Interviewer: The target is the arginine repressor from Bacillota: MKAKRHAKILELIQQRPIDTQEELLRSLKEYGYDVTQATVSRDIKELRLIKSLDGSGRYRYTSAKQDMDGISSKFHSLFADAVISIDYAQNILVVKCFAGMANAACAALDSMHWEGVVGTLSGDDTFLIVCRTESHAISLVTELKKLSKK

The starting minibinder is: SRRAREYRISIYPDATEEEAKSVYEIALRILELLEGDFDPERAERRVERSGDRTIIYYRRRRPQ

This is the structural model for those sequences.
Amino acid sequence: MKAKRHAKILELIQQRPIDTQEELLRSLKEYGYDVTQATVSRDIKELRLIKSLDGSGRYRYTSAKQDMDGISSKFHSLFADAVISIDYAQNILVVKCFAGMANAACAALDSMHWEGVVGTLSGDDTFLIVCRTESHAISLVTELKKLSKK
Amino acid sequence: SRRAREYRISIYPDATEEEAKSVYEIALRILELLEGDFDPERAERRVERSGDRTIIYYRRRRPQ
Repeated sequence: MKAKRHAKILELIQQRPIDTQEELLRSLKEYGYDVTQATVSRDIKELRLIKSLDGSGRYRYTSAKQDMDGISSKFHSLFADAVISIDYAQNILVVKCFAGMANAACAALDSMHWEGVVGTLSGDDTFLIVCRTESHAISLVTELKKLSKK
Repeated sequence: SRRAREYRISIYPDATEEEAKSVYEIALRILELLEGDFDPERAERRVERSGDRTIIYYRRRRPQ
């Protein structure tokens, strides 16, 4: 029953923008799941659901995997087109882009959730990503290079 | 050949106050080096909230 409930949660948040636990609870009850708000809160943590801004400008719950598949697809396309190189020094990434593309690429990156990022600076052809630690920077370089290949 | 005169600083929601200050100070220092005569008190500055993020835009001030 838990696995079936989790699958329904993932389906519901994909179909429409749900941005509160109360709305998710109400939707689950409409589909016949007799659950409490405490159960929904636990499900959110276990599924690692996050609130993120979608392409229409509305906040909604997404899964990290689901967010990766949907928003990441648009990000991957933009990033592959925009990025020339990715390097780091200490806890700062340096991302070089084709002229005029850095602000857009950086804004797209900001729409995703990255562990250990505290802020960014972007301009015309370069943006910087400031991480908490060098470890976070190294991990992020690895992830961003996966997204920029091809 | 002055393509971009707008810089964007993004502060992530889980940054501590000290981390946010560090990001901002790093950004301003870099802008000073890039623009040569950059003065944050004289630059066009716009702040907006995008969800939980704080976004700060700096543009080179137009001559008057």

Designer: All structures and outcomes here are computed predictions, untested by experiment.

Interviewer: The first round is A4I. Ala4, in the binder's first strand, has no lasting target contact. What happens?

Designer: A predicted gain, making this the best design so far. Ile4 rests against the target's Glu30 and Tyr31 and forms a backbone hydrogen bond with Glu30. The larger side chain probably reaches surface that alanine cannot.

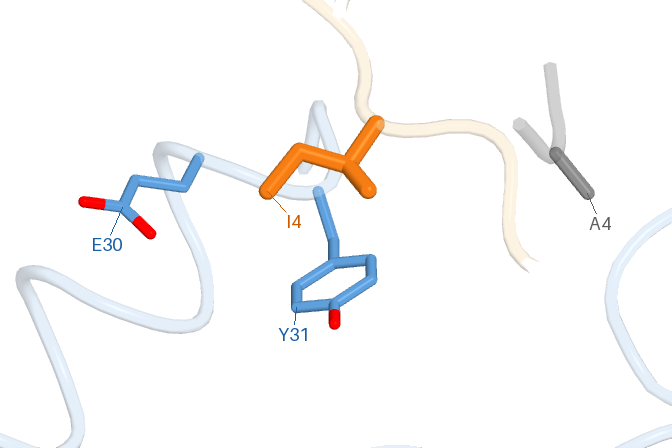
A4I beside target Glu30 and Tyr31, with the old binder overlaid on the new pose: old side chain gray, new orange, target residues blue. Dashes in these pictures mark polar contacts in a single prediction; some don't hold up in repeat predictions, and the text doesn't count them.

Interviewer: Next is D14E/E19F. Loop residue Asp14 and helix residue Glu19 form salt bridges with the target's Arg132, and Glu19 also touches its Val118.

Designer: A large predicted loss, so we discard both. The binder cannot be placed reliably. Disturbing the acids around Arg132 may be responsible, though the substitutions aren't separated.

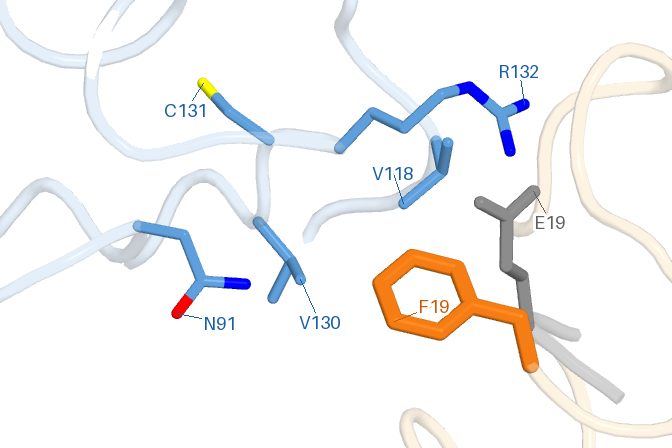
E19F with target Val118, Val130 and Arg132.

Interviewer: And E6D/A27S? Glu6 hydrogen-bonds to the target's Gln15 and, through its backbone, Asn103, while lying near the like-charged Glu11. Ala27, in the helix, touches target Leu121.

Designer: The pair is predicted to be beneficial and carries forward. Both positions keep their contacts, and Asp6 also touches and hydrogen-bonds to target Tyr31. The shorter acid may fit better, but Ser27 could contribute too.

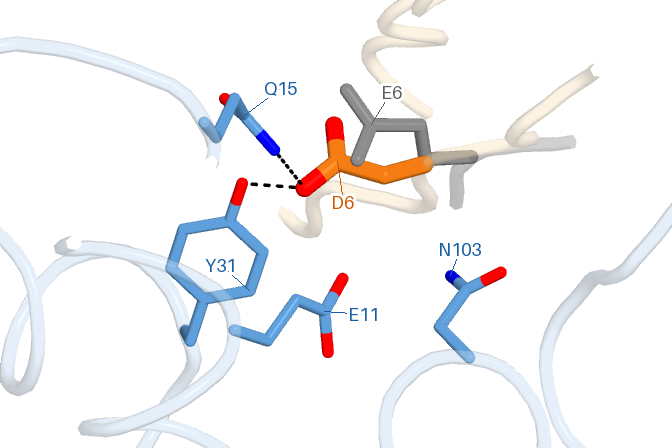
E6D among target Glu11, Gln15, Tyr31 and Asn103.

Interviewer: What about S27I, at that same contact with target Leu121?

Designer: Predicted binding is much weaker, so serine stays. Ile27 still meets Leu121, but the binder's Asp6 and Arg8 lose hydrogen bonds to target Gln15 and Gln14. Branched bulk probably shifts the binder where alanine and serine fit.

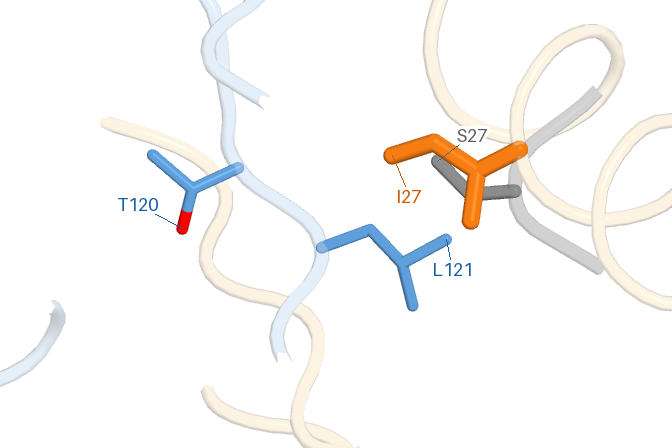
S27I beside target Thr120 and Leu121.

Interviewer: Then Y7F/R8S, in the first strand. Tyr7 touches the target's Gly123. Arg8 forms a salt bridge with its Asp110, contacts Ala107 and Gln14, and pairs backbones with Ser122.

Designer: This is expected to be a far weaker binder, and is dropped. Phe7 keeps its contact, while Ser8 bonds only to Ser122. Losing arginine's charge and reach is a plausible cause, although tyrosine's hydroxyl goes too.

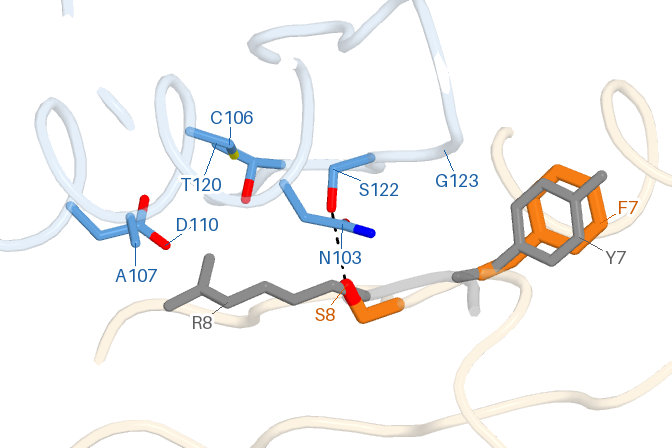
Y7F/R8S with target Ala107, Asp110, Ser122 and Gly123.

Interviewer: How does R46M fare? Arg46, in the second strand, lies against the target's Arg16 and hydrogen-bonds to its Gln15 backbone.

Designer: It brings a large predicted loss, and we keep arginine. Met46 holds no target contact, and the binder's Ile4 leaves target Glu30 and Tyr31. Methionine cannot donate that hydrogen bond, which may help anchor this end.

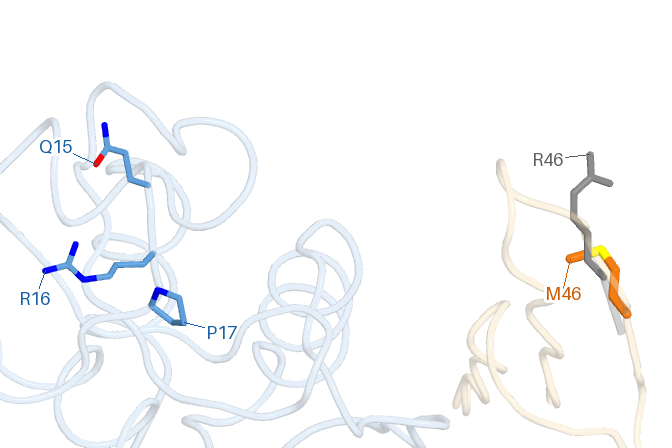
R46M near target Gln15, Arg16 and Pro17.

Interviewer: Now L31K. Leu31, in the helix, only grazes the target's Leu121.

Designer: It is predicted to be strongly deleterious and is rejected. No dependable binding arrangement emerges. So faint a contact hardly explains that; perhaps lysine's charge disrupts the binder's own hydrophobic packing.

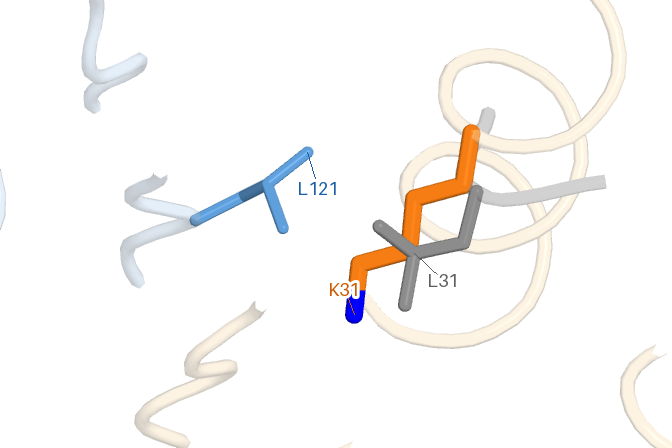
L31K near target Leu121.

Interviewer: What of I11M/R46I? Ile11, in the first strand, brushes the target's Val118 and Gly119, and Arg46 contacts its Gln15 and Arg16.

Designer: Predicted binding is weaker, so neither stays. Met11 remains marginal, and Ile46 makes no lasting contact. Again a nonpolar residue forfeits arginine's hydrogen bond, though Met11 may also affect the result.

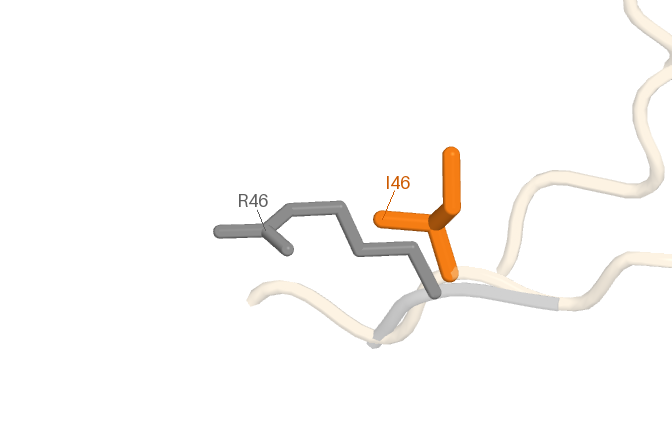
R46I, with the old binder overlaid on the new pose and no target residue near enough to draw.

Interviewer: Next, A15I/V23I. Ala15, in a loop, touches the target's Val118. Val23, in the helix, meets its Val118, Gly119 and Val130.

Designer: We expect a much weaker binder and leave both behind. The isoleucines still reach Val118, but Ile23 loses Gly119, and the binder's Glu19 loses Val118. This hydrophobic patch may have little room for extra bulk.

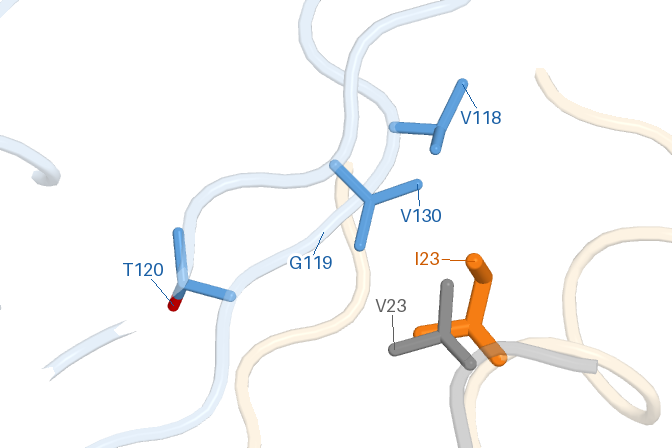
V23I against target Val118, Gly119, Thr120 and Val130.

Interviewer: And I30Y, where the helix's Ile30 rests on target Leu121?

Designer: It is predicted to be neutral, so the best design so far stands. Tyr30 keeps Leu121 and adds target Leu128. There seems to be room for a ring, without a net benefit.

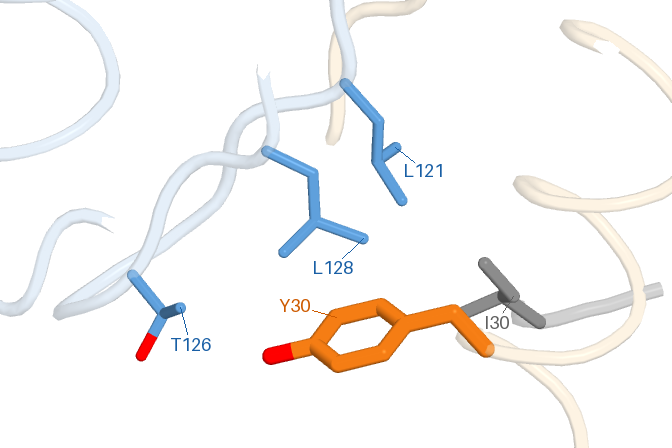
I30Y with target Leu121, Thr126 and Leu128.

Interviewer: Then R53M/R60V, in the third strand. Arg53 lies against the target's Asp110 and hydrogen-bonds to the backbone there and at Met112. Arg60 has no lasting target contact.

Designer: A predicted gain, and both join the best design so far. Met53 keeps only the nonpolar contact with Asp110, and Val60 stays clear of the target. The binder's Ser10 adds hydrogen bonds to target Thr120, perhaps reflecting better seating of the first strand. Either substitution could be responsible.

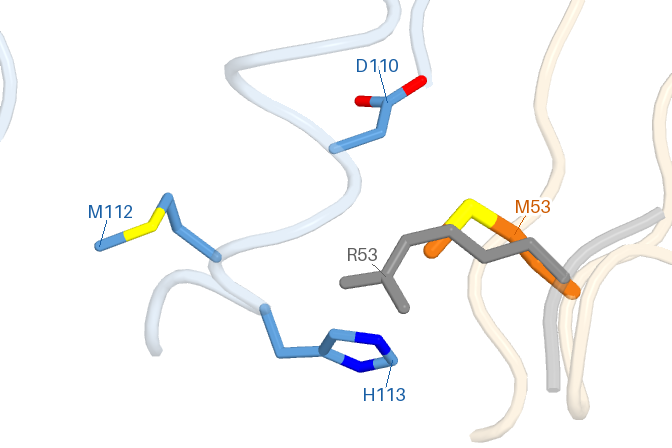
R53M near target Asp110, Met112 and His113.

Interviewer: What about D6E/M53T? Asp6 hydrogen-bonds to the target's Gln15, Tyr31 and Asn103, and Met53 touches its Asp110.

Designer: The pair is predicted to be deleterious, and we revert it. Glu6 loses Tyr31, while Thr53 no longer reaches Asp110. Side-chain length may matter at both positions.

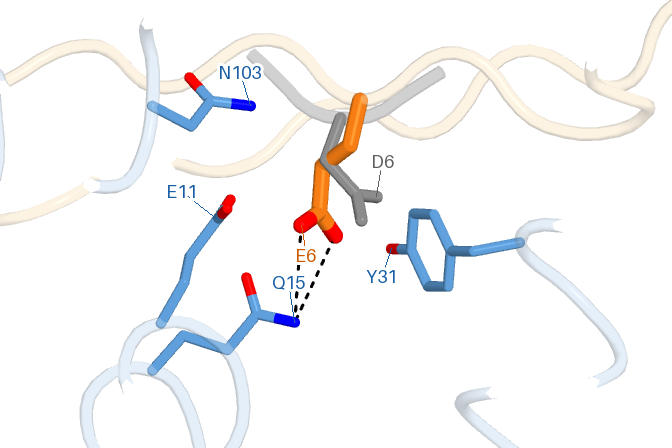
D6E among target Glu11, Gln15, Tyr31 and Asn103.

Interviewer: How about Y7M, where Tyr7 lies on target Gly123?

Designer: Predicted binding is weaker, so tyrosine remains. Met7 still touches Gly123, and the binder's Arg5 gains a salt bridge with target Asp124. The contacts don't explain the loss, though a flat ring may cover glycine better.

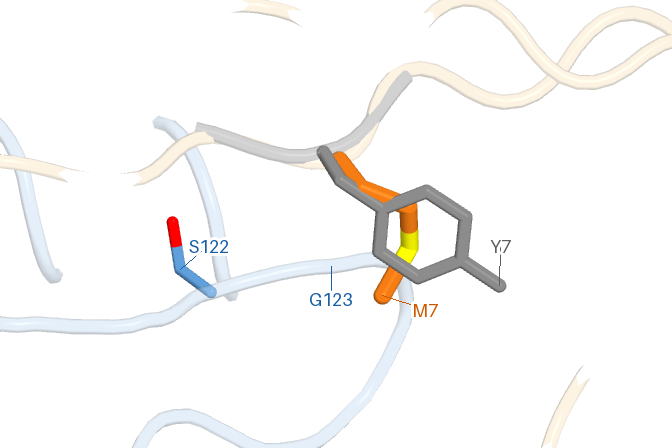
Y7M beside target Ser122 and Gly123.

Interviewer: Now R2P/L31I. In the best design so far, neither Arg2, in a loop, nor Leu31 holds a target contact.

Designer: Predicted binding is essentially unchanged, and neither is adopted. Pro2 stays clear, while Ile31 touches target Leu121. Unlike lysine, isoleucine preserves this position's hydrophobic character, which is probably why it is tolerated.

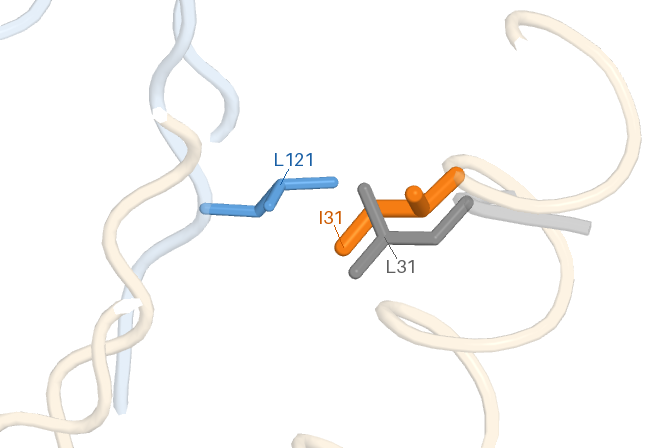
L31I beside target Leu121.

Interviewer: And D6L/Y7L? Asp6's side chain bonds to the target's Gln15 and Tyr31, near Glu11, and Tyr7 covers its Gly123.

Designer: That gives a large predicted loss and is set aside. Leu6 retains only the backbone bond to target Asn103, and Leu7 just skims Ser122 and Gly123. Removing the like charge near Glu11 apparently cannot offset the lost contacts.

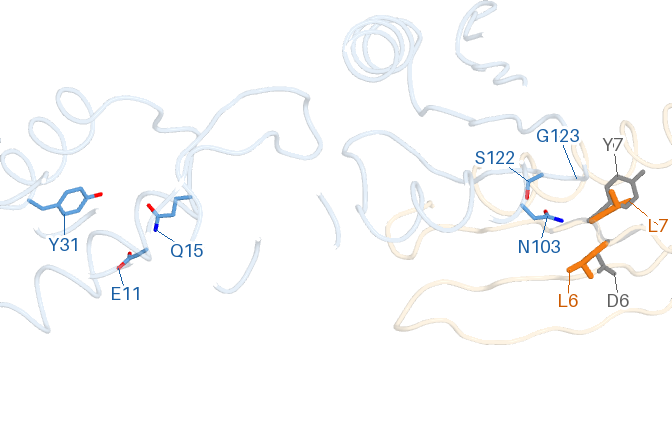
D6L/Y7L with target Glu11, Gln15, Tyr31, Asn103, Ser122 and Gly123.

Interviewer: What happens with R8A/I11T? Arg8 contacts the target's Ala107, Asp110 and Ser122, while Ile11 lightly touches its Val118 and Gly119.

Designer: It is expected to be a weaker binder, so both are dropped. Ala8 keeps only its backbone pairing with Ser122, Thr11 remains marginal, and the binder's Ser10 loses its added bonds to target Thr120. As with serine, the missing salt bridge is a likely contributor, though position 8 never changes alone.

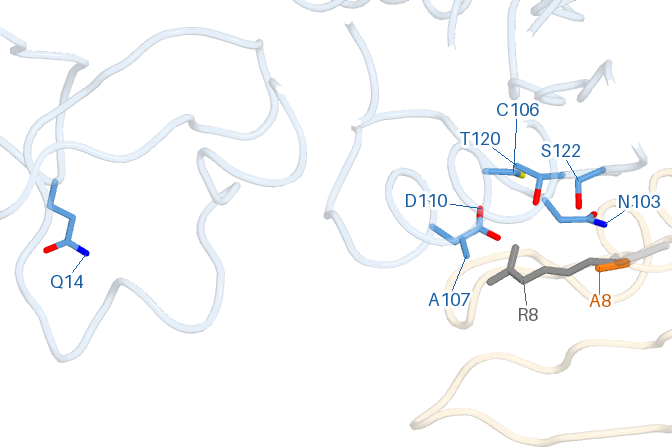
R8A with target Ala107, Asp110, Thr120 and Ser122.

Interviewer: Which design is best overall?

Designer: The one carrying A4I/E6D/A27S/R53M/R60V, predicted to bind much more strongly than the start: SRRIRDYRISIYPDATEEEAKSVYEISLRILELLEGDFDPERAERRVERSGDMTIIYYRVRRPQ

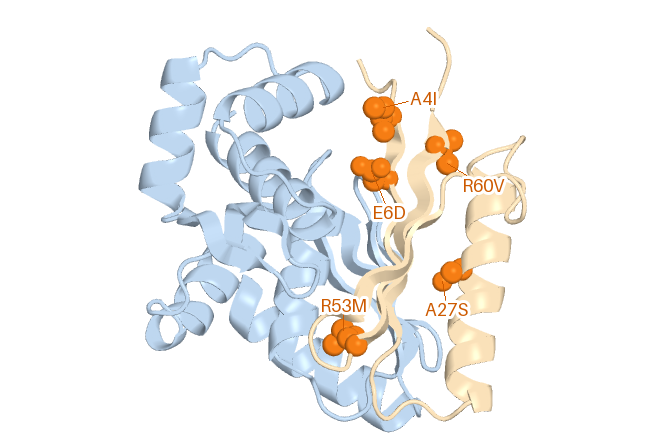
The final complex, target pale blue and binder pale orange, with side chains that differ from the start as orange spheres.

Interviewer: What does this target want from a binder?

Designer: The predictions favor a strand whose backbone, at binder Arg8, Ser10 and neighboring Tyr12, pairs with target Ser122, Thr120 and Val118. Those three binder side chains also engage target Asp110, while the binder's Asp14 and Glu19 balance target Arg132.

Toward the target's Tyr31 and Gln15, they favor hydrophobic bulk at binder position 4, a short acid at 6 and arginine at 46, although that arginine's contact is not steady in the final model. Tyrosine suits position 7, and methionine suits 53.

Over target Val118 and Leu121, they favor compact residues at binder positions 15, 23 and 27, and hydrophobic ones at 30 and 31. They disfavor crowding that patch, putting lysine at 31, or removing the charged and hydrogen-bonding side chains at 6, 8, 19 and 46, though the evidence at 6, 8 and 19 comes from paired substitutions.